User: Here is a nanobody designed against glutaredoxin.

Target: MSSKPKVVVWSKTGCHFCGEIKSYLESQNQPYENIQVDGNDALRDVLETKYGIRYVPVVEIGGDNKYEALLNPDLEELGKVLESYNQAV

Starting nanobody: QVQLVESGGGVVQPGRSLRLSCAASGFSGILIIMGWYRQAPGKQRELVARIIIEDGTTNYADSVKGRFTISRDNSKNTMYLQMNSLKPEDTAVYYCAAVIRIELDLTFMRWGQGTQVTVSS

Computed backbone of the complex, before any changes:
Amino acid sequence: MSSKPKVVVWSKTGCHFCGEIKSYLESQNQPYENIQVDGNDALRDVLETKYGIRYVPVVEIGGDNKYEALLNPDLEELGKVLESYNQAV
Amino acid sequence: QVQLVESGGGVVQPGRSLRLSCAASGFSGILIIMGWYRQAPGKQRELVARIIIEDGTTNYADSVKGRFTISRDNSKNTMYLQMNSLKPEDTAVYYCAAVIRIELDLTFMRWGQGTQVTVSS
């Protein structure tokens, strides 16, 4: 039996896709951490080090001793990944 | 679990100074960035200042440059915000924030409870 995964959403103000992702996660009762990159270039440096990109949205999803990162995903892609964690219930 | 505790807020007259402290404890990961954010009623939370732990590099919001100084005690997990020449527009709840890399290389941002700063005559 798996618990819900840990989800981290990297976002910025004025990002429509970031807003859609957050709304979707909330509609699914999926807790998530928000990392707002606005005005803090060191946060974009973290993304560049990890994934070679500086844009948002980025969704990091982790559970069961593994994680994956979705770089600028659409909601269909995000939904499929989340379903893979929730099907173990 | 990381706990961040702010202190040093209060009510002061314009032109005065305050020093905020943020004590961090309970780390189970690697601290990479610390910062101060603030939020005034009806406004979005904004970055005031941040410091990169590895090299001590700082950055400030334009509205506070020259007046505020972020610093960190090398021997402690304590961060400070020295706020000089305070203005009424600095009135806000100030939050300490930490960016931590945890197990599986996930990144979390943790927040303190906030401390109120009020600048009024």

How does it sit on the target?

Expert: All the structures and outcomes here are computational predictions, and none comes from an experiment. Numbering runs sequentially along each chain, not by an antibody scheme.

The binder's CDR3 makes most of the contacts. Its stretch from Leu104 to Arg110 lies across the target's strands, around Trp10, Glu33, Ile35 and Tyr67, and reaches Lys50 on a target helix. Binder Ile33, Arg50 and Ile52 gather at target Ala42, while Leu47 in the framework meets target Asn40.

User: The first step changes the binder by V99T and L106I. What happens?

Expert: Val99 rests on target Leu43, and Leu106 lies against target Glu60, Gly62 and Tyr67. With both changes, predicted binding is far weaker, and no reliable pose emerges. Added polarity at 99 or altered branching at 106 may spoil the fit. The starting design remains the current lead.

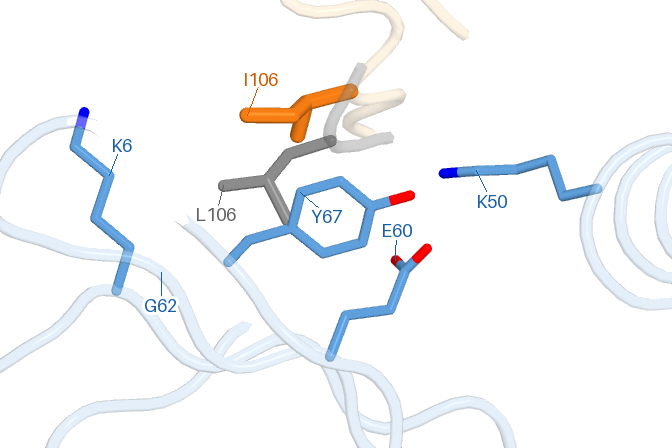
L106I is overlaid on the earlier pose near target Glu60, Gly62 and Tyr67, with the old side chain gray, the new one orange and target residues blue. Each close-up shows one of several predicted models, with close polar atoms joined by dashes; the discussion ignores those that don't recur across predictions.

User: What about D105F with T107Y?

Expert: The Asp105 backbone hydrogen-bonds to target Lys50. Thr107 also bonds to that lysine and touches target Trp10 and Ile35. This variant is a far poorer predicted binder, with no dependable placement. Two aromatic rings may be too bulky here.

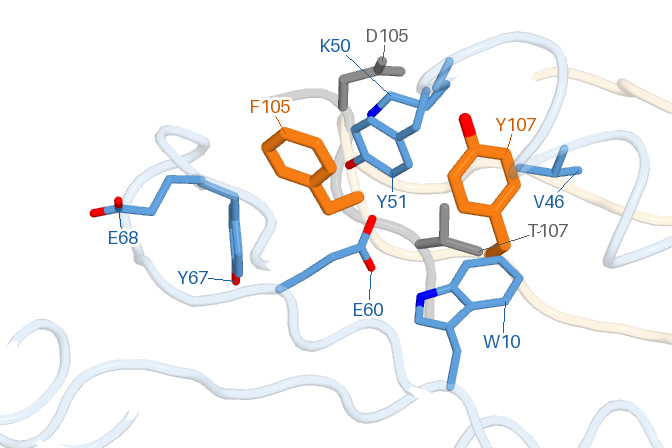
T107Y and D105F appear with target Trp10, Lys50 and Tyr67.

User: And L104K with R110P?

Expert: Leu104 touches target Asn65, and Arg110 forms a salt bridge with target Glu33. Predicted binding is much weaker, and the new contacts are uncertain. Proline cannot keep the charge pair and restricts the backbone, a plausible cost, though the lysine may contribute.

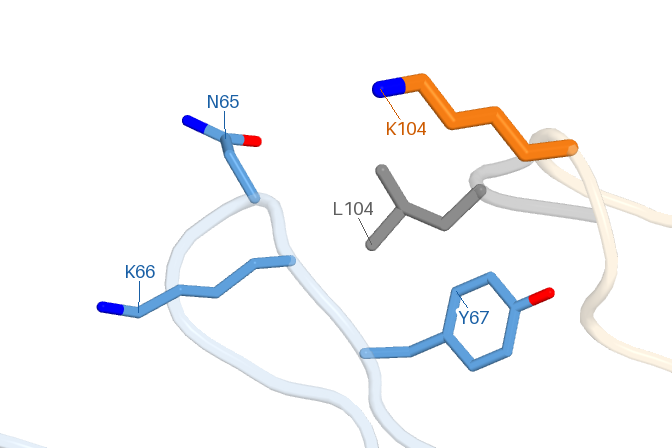
L104K is laid onto the earlier pose beside target Asn65, Lys66 and Tyr67.

User: How do I33Y and L106I fare?

Expert: Binder Ile33, in CDR1, sits on target Ala42, while Leu106 meets the target patch around Tyr67. The pair gives a far poorer predicted binder without a settled pose. Sharing L106I with the first step casts suspicion on that change, but neither step isolates it.

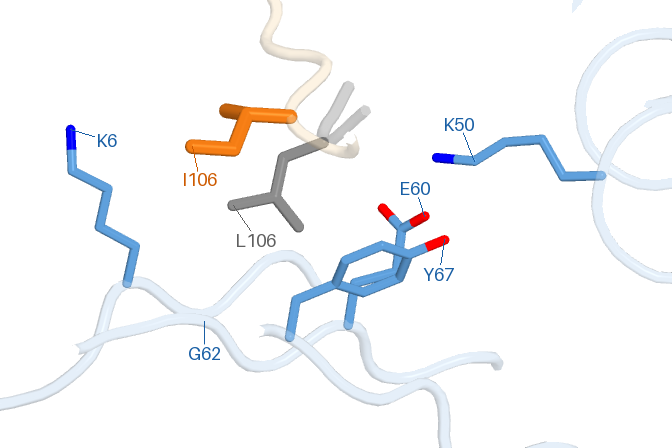
L106I is superimposed on the earlier pose among target Glu60, Gly62 and Tyr67.

User: What comes of I33L and R50T?

Expert: Both original residues touch target Ala42, from CDR1 and CDR2 respectively. Predicted binding becomes far weaker, with no trustworthy pose. Reshaping the side chain at 33 could loosen the hold on the helix, though the shorter one at 50 cannot be ruled out here.

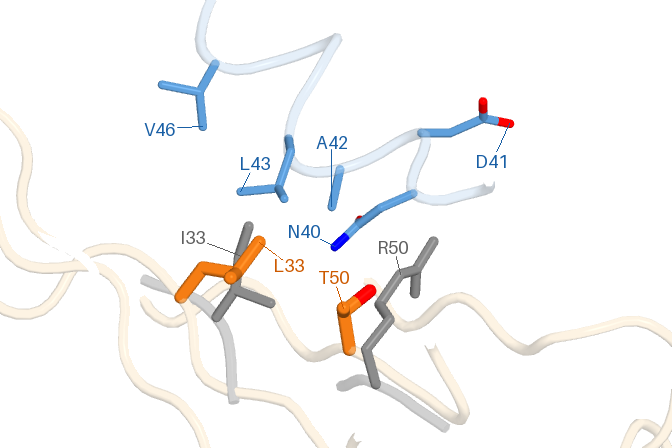
I33L and R50T are shown with target Asn40, Ala42 and Leu43.

User: Suppose the changes are I33F and L106E?

Expert: Ile33 contacts target Ala42, and Leu106 contacts target Glu60, Gly62 and Tyr67. The result is a much poorer predicted binder whose position is unresolved. Glutamate might be repelled by target Glu60, and phenylalanine might crowd the helix.

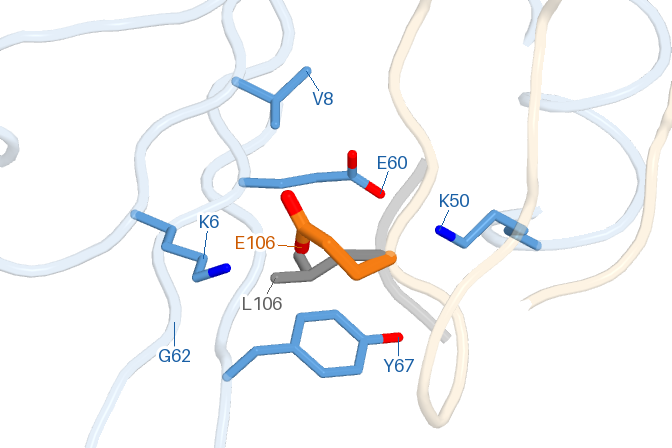
L106E is overlaid on the earlier pose near target Lys50, Glu60 and Tyr67.

User: What do L104Q and T107R do?

Expert: Leu104 leans on target Asn65, while Thr107 touches target Trp10 and Ile35 and bonds to target Lys50. Predicted binding is far weaker. There is no reliable structure to inspect, but a long, positive arginine would plausibly sit badly between hydrophobic side chains and a lysine.

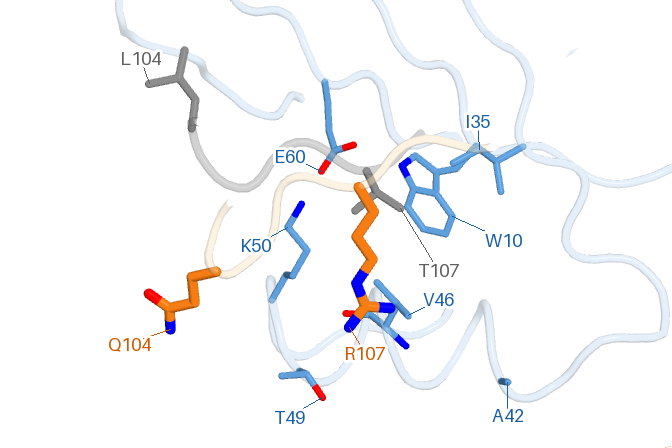
T107R and L104Q are mapped onto the earlier pose with target Trp10, Ile35 and Lys50.

User: How about T107L and R110Y?

Expert: Thr107 lies by target Trp10, Ile35 and Lys50, and Arg110 pairs with target Glu33. This makes a far poorer predicted binder, with no clear pose. Losing the salt bridge is one possible cause, although this step alone cannot separate the changes.

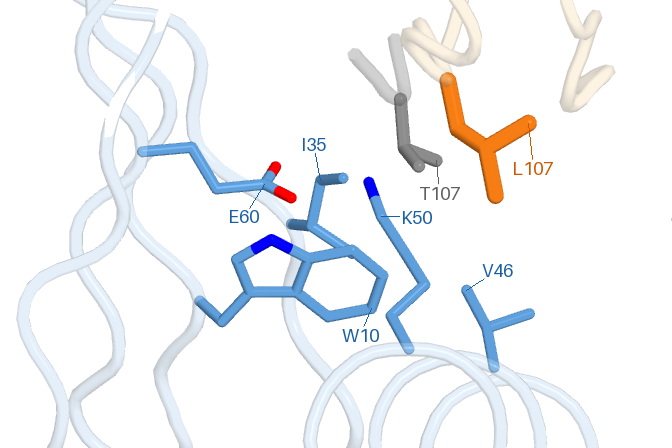
T107L is set onto the earlier pose beside target Trp10, Ile35 and Lys50.

User: And M109L together with R110P?

Expert: Met109 rests against target Ile35, next to the bridge from Arg110 to target Glu33. Predicted binding is again much weaker, and the placement is uncertain. Every replacement of Arg110 has accompanied a large loss, which suggests its charge matters, though it never changes alone.

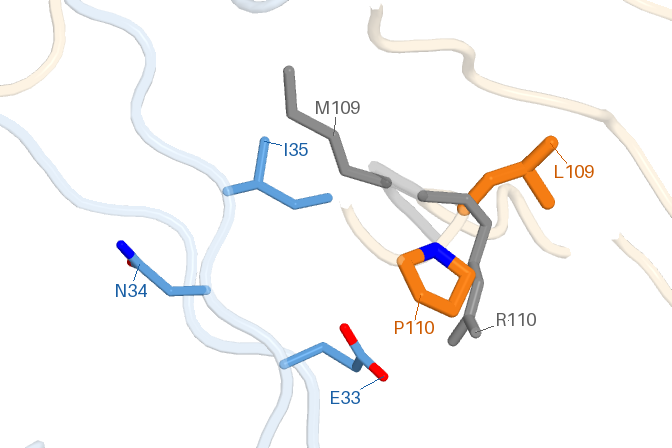
M109L and R110P are overlaid on the earlier pose along target Glu33, Asn34 and Ile35.

User: What happens with R50M and T107W?

Expert: Binder Arg50 touches target Ala42, and Thr107 meets target Trp10, Ile35 and Lys50. The variant is a far poorer predicted binder and lacks a convincing pose. Taken with tyrosine and arginine, tryptophan suggests that position 107 has little room for very large side chains.

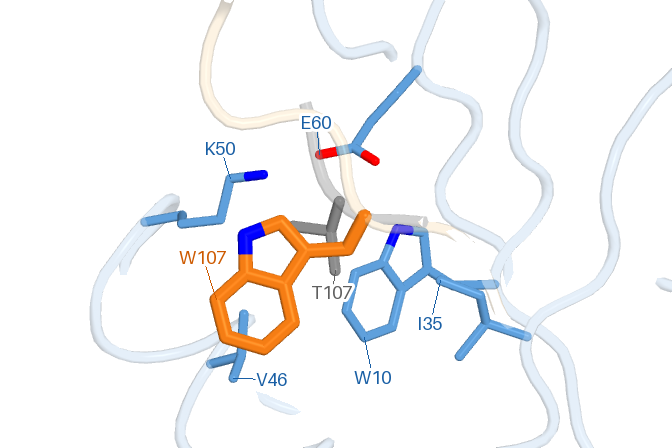
T107W appears among target Trp10, Ile35, Val46 and Lys50.

User: What about V99K and L106T?

Expert: Val99 makes a hydrophobic contact with target Leu43, and Leu106 lies against target Tyr67 and its neighbours. Predicted binding turns far weaker, leaving the contacts unknown. Both replacements are more polar, so they probably suit these packing sites less well.

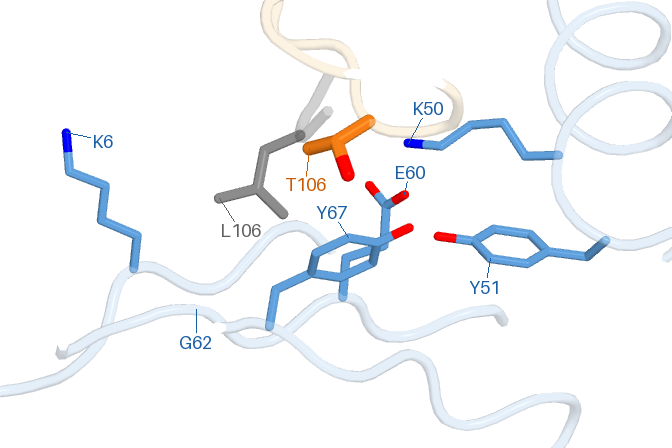
L106T is placed on the earlier pose near target Glu60, Gly62 and Tyr67.

User: How does R50T do alongside F108E?

Expert: Arg50 meets target Ala42, while Phe108 covers target Lys6, Val8 and Glu33. Predicted binding is about the same, so the current lead stays.

Thr50 only grazes target Asn40 and Ala42, and Glu108 sits near the like charge of target Glu33. Binder Ile102 and Leu106 gain contact with target Lys6, and Thr107 adds a backbone hydrogen bond to target Glu60, which may compensate. Since R50T is tolerated here, I33L looks the likelier problem in their earlier pairing.

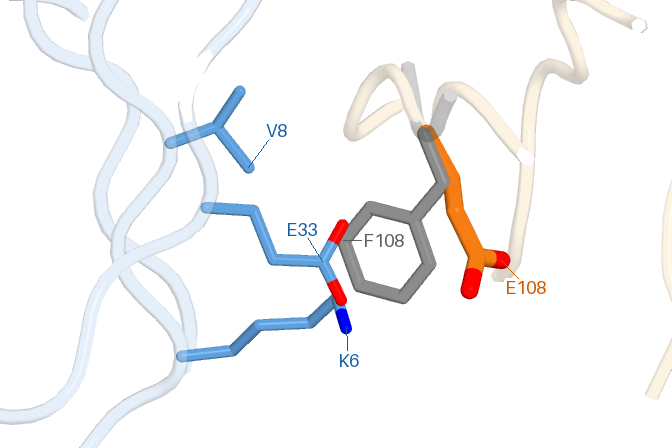
F108E is shown with target Lys6, Val8 and Glu33.

User: What follows from I33D and L106F?

Expert: Ile33 sits on target Ala42, and Leu106 on target Glu60, Gly62 and Tyr67. Together the changes yield a much poorer predicted binder with no dependable pose. Burying a charge against alanine could be costly, as could fitting a rigid ring into leucine's place.

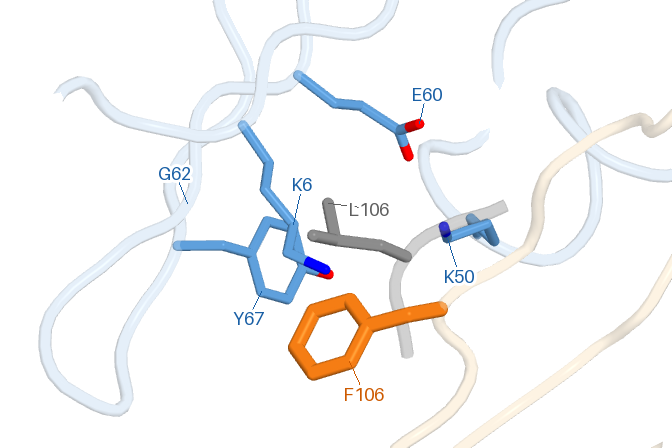
L106F is superimposed on the earlier pose by target Glu60, Gly62 and Tyr67.

User: And I33R with R50I?

Expert: Ile33 and Arg50 both contact target Ala42, and this step swaps their side chains. Predicted binding is far weaker, and the arrangement is unresolved. Position 33 may need a hydrophobic residue of isoleucine's particular shape, although the change at 50 could also matter.

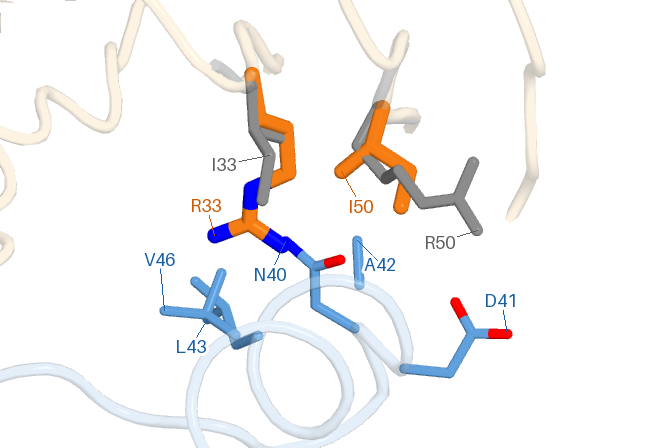
I33R and R50I are laid onto the earlier pose near target Asn40, Ala42 and Leu43.

User: What do D105R and F108A give?

Expert: Asp105 bonds through its backbone to target Lys50, and Phe108 lies over target Lys6, Val8 and Glu33. They give a far poorer predicted binder, with no reliable placement. Turning a negative side chain positive near target Lys50 may introduce repulsion.

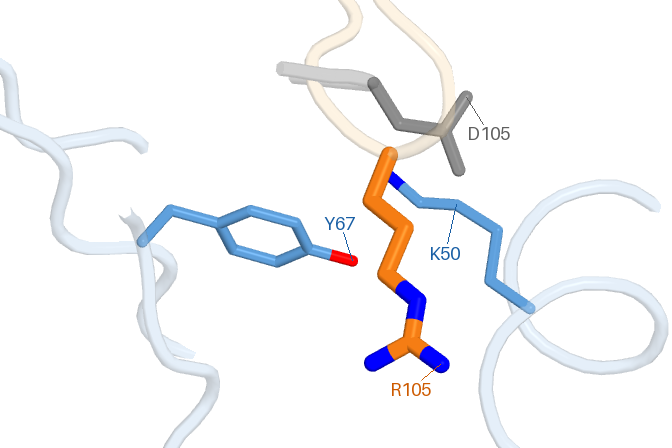
D105R is overlaid on the earlier pose beside target Lys50 and Tyr67.

User: What is the effect of R50G with F108Y?

Expert: Binder Arg50 rests on target Ala42, and Phe108 spans target Lys6, Val8 and Glu33. Predicted binding is essentially unchanged, and neither change is kept.

Gly50 makes no consistent contact, while Tyr108 still lies on target Val8 and Glu33. Elsewhere, binder Gln44 reaches target Thr13, and binder Leu106 meets target Lys6. Removing the whole side chain at 50 with so little effect suggests that the arginine is not essential.

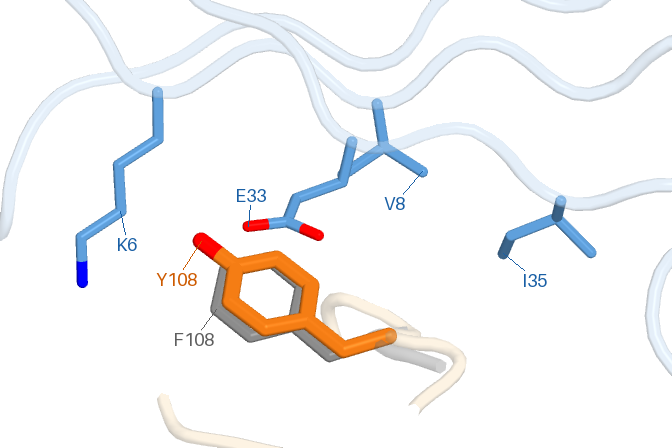
F108Y appears with target Lys6, Val8, Glu33 and Ile35.

User: How about N59D and F108A?

Expert: Asn59, in CDR2, has no consistent target contact, while Phe108 touches target Lys6, Val8 and Glu33. Predicted binding is stronger, and both changes carry forward into the current lead.

Asp59 also makes no lasting contact, and Ala108 just brushes target Glu33 and Ile35. However, binder Glu103 now lies against target Lys6 and forms a salt bridge with it, and Leu104 reaches target Gly62. Removing the ring may let the loop settle differently, but neither change can take the credit alone. The result also points toward D105R as the liability in its earlier pairing with F108A.

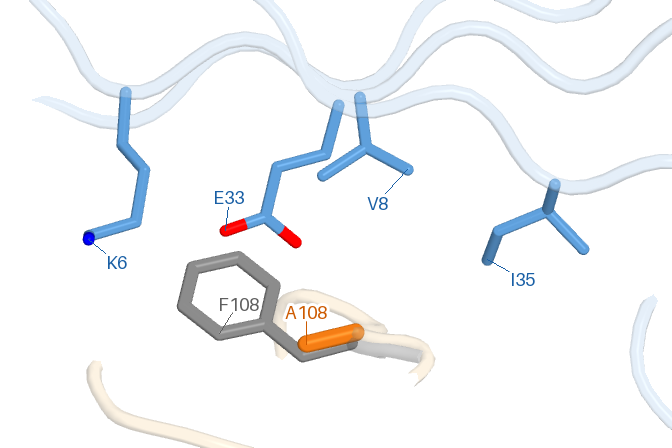
F108A is shown beside target Lys6, Val8, Glu33 and Ile35.

User: On that design, what do L104E and L106D do?

Expert: In the current lead, Leu104 touches target Gly62, Gly63 and Asn65, while Leu106 sits among target Lys6, Glu60, Ile61, Gly62 and Tyr67. The variant is a far poorer predicted binder with no settled pose, so the current lead stands. Two acids probably give up the leucines' hydrophobic packing, and Asp106 may also be repelled by target Glu60.

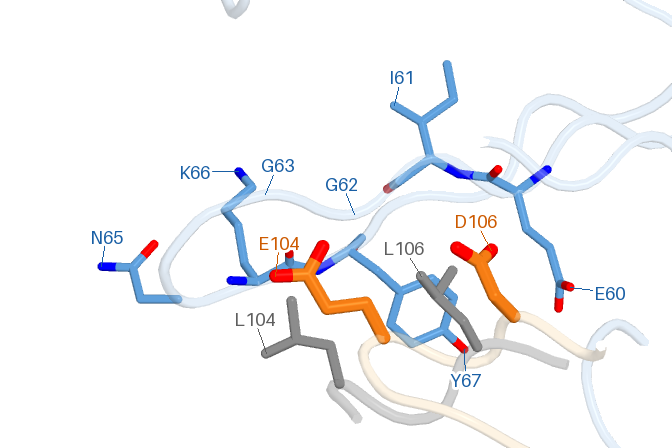
L106D and L104E are laid onto the earlier pose near target Glu60, Gly62, Asn65 and Tyr67.

User: And L104P with T107L?

Expert: Leu104 lies along target Gly62, Gly63 and Asn65. Thr107 touches target Trp10 and Ile35 and hydrogen-bonds to target Lys50 and Glu60, the latter through its backbone too. The pair makes a better predicted binder, and both changes join the current lead.

Pro104 keeps contact with target Asn65, and Leu107 rests on target Trp10 without threonine's hydrogen bonds. Binder Ile33 shifts from target Ala42 to Leu43, while binder Gln44 and Leu47 reach target Thr13 and Gly39 respectively. Binder Arg50 leaves target Ala42, and binder Tyr37 loses a hydrogen bond to target Asn40. Proline may stiffen the loop and leucine may suit the tryptophan ring, but their effects cannot be separated. R110Y now looks the likelier cause of the earlier loss with T107L.

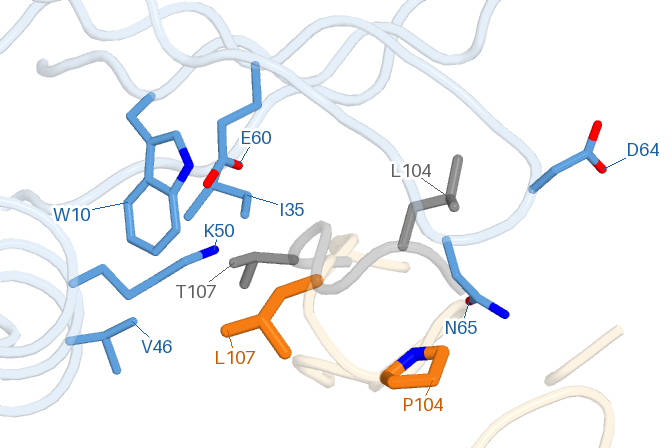
T107L and L104P appear with target Trp10, Ile35, Lys50 and Asn65.

User: Which design comes out best overall?

Expert: The one carrying N59D, L104P, T107L and F108A. Its predicted binding is far stronger than the starting design's, though the modelled interface is only moderately confident.

Final nanobody: QVQLVESGGGVVQPGRSLRLSCAASGFSGILIIMGWYRQAPGKQRELVARIIIEDGTTDYADSVKGRFTISRDNSKNTMYLQMNSLKPEDTAVYYCAAVIRIEPDLLAMRWGQGTQVTVSS

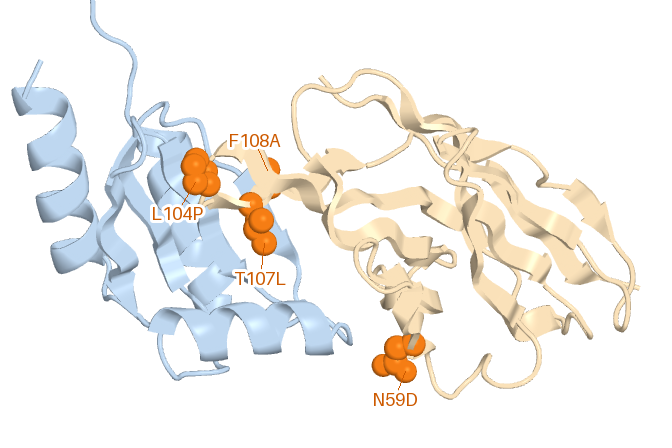
The whole final complex shows the target in pale blue, the binder in pale orange and the side chains that differ from the start as orange spheres.

User: So what does this target want from a binder?

Expert: The predictions favor a CDR3 lying across the target's strands, though paired changes make each preference an inference. Binder Leu106 fits against target Lys6, Glu60 and Tyr67, Leu107 against target Trp10, and Met109 against target Ile35. Polar contacts flank them: Arg110 bridges to target Glu33, the Asp105 backbone bonds to target Lys50, and Glu103 bonds to the backbone of target Asn65. On the helix, binder Ile33 and Val99 offer compact, branched hydrophobic side chains to target Leu43, and binder Ile52 covers target Ala42.

Binder positions 50 and 108 appear more forgiving, and the best design has alanine at 108 and proline at 104. The predictions argue against replacing Ile33, Leu106 or Arg110, and against polar residues at 99, bulky or positive ones at 105, and aromatic rings or arginine at 107.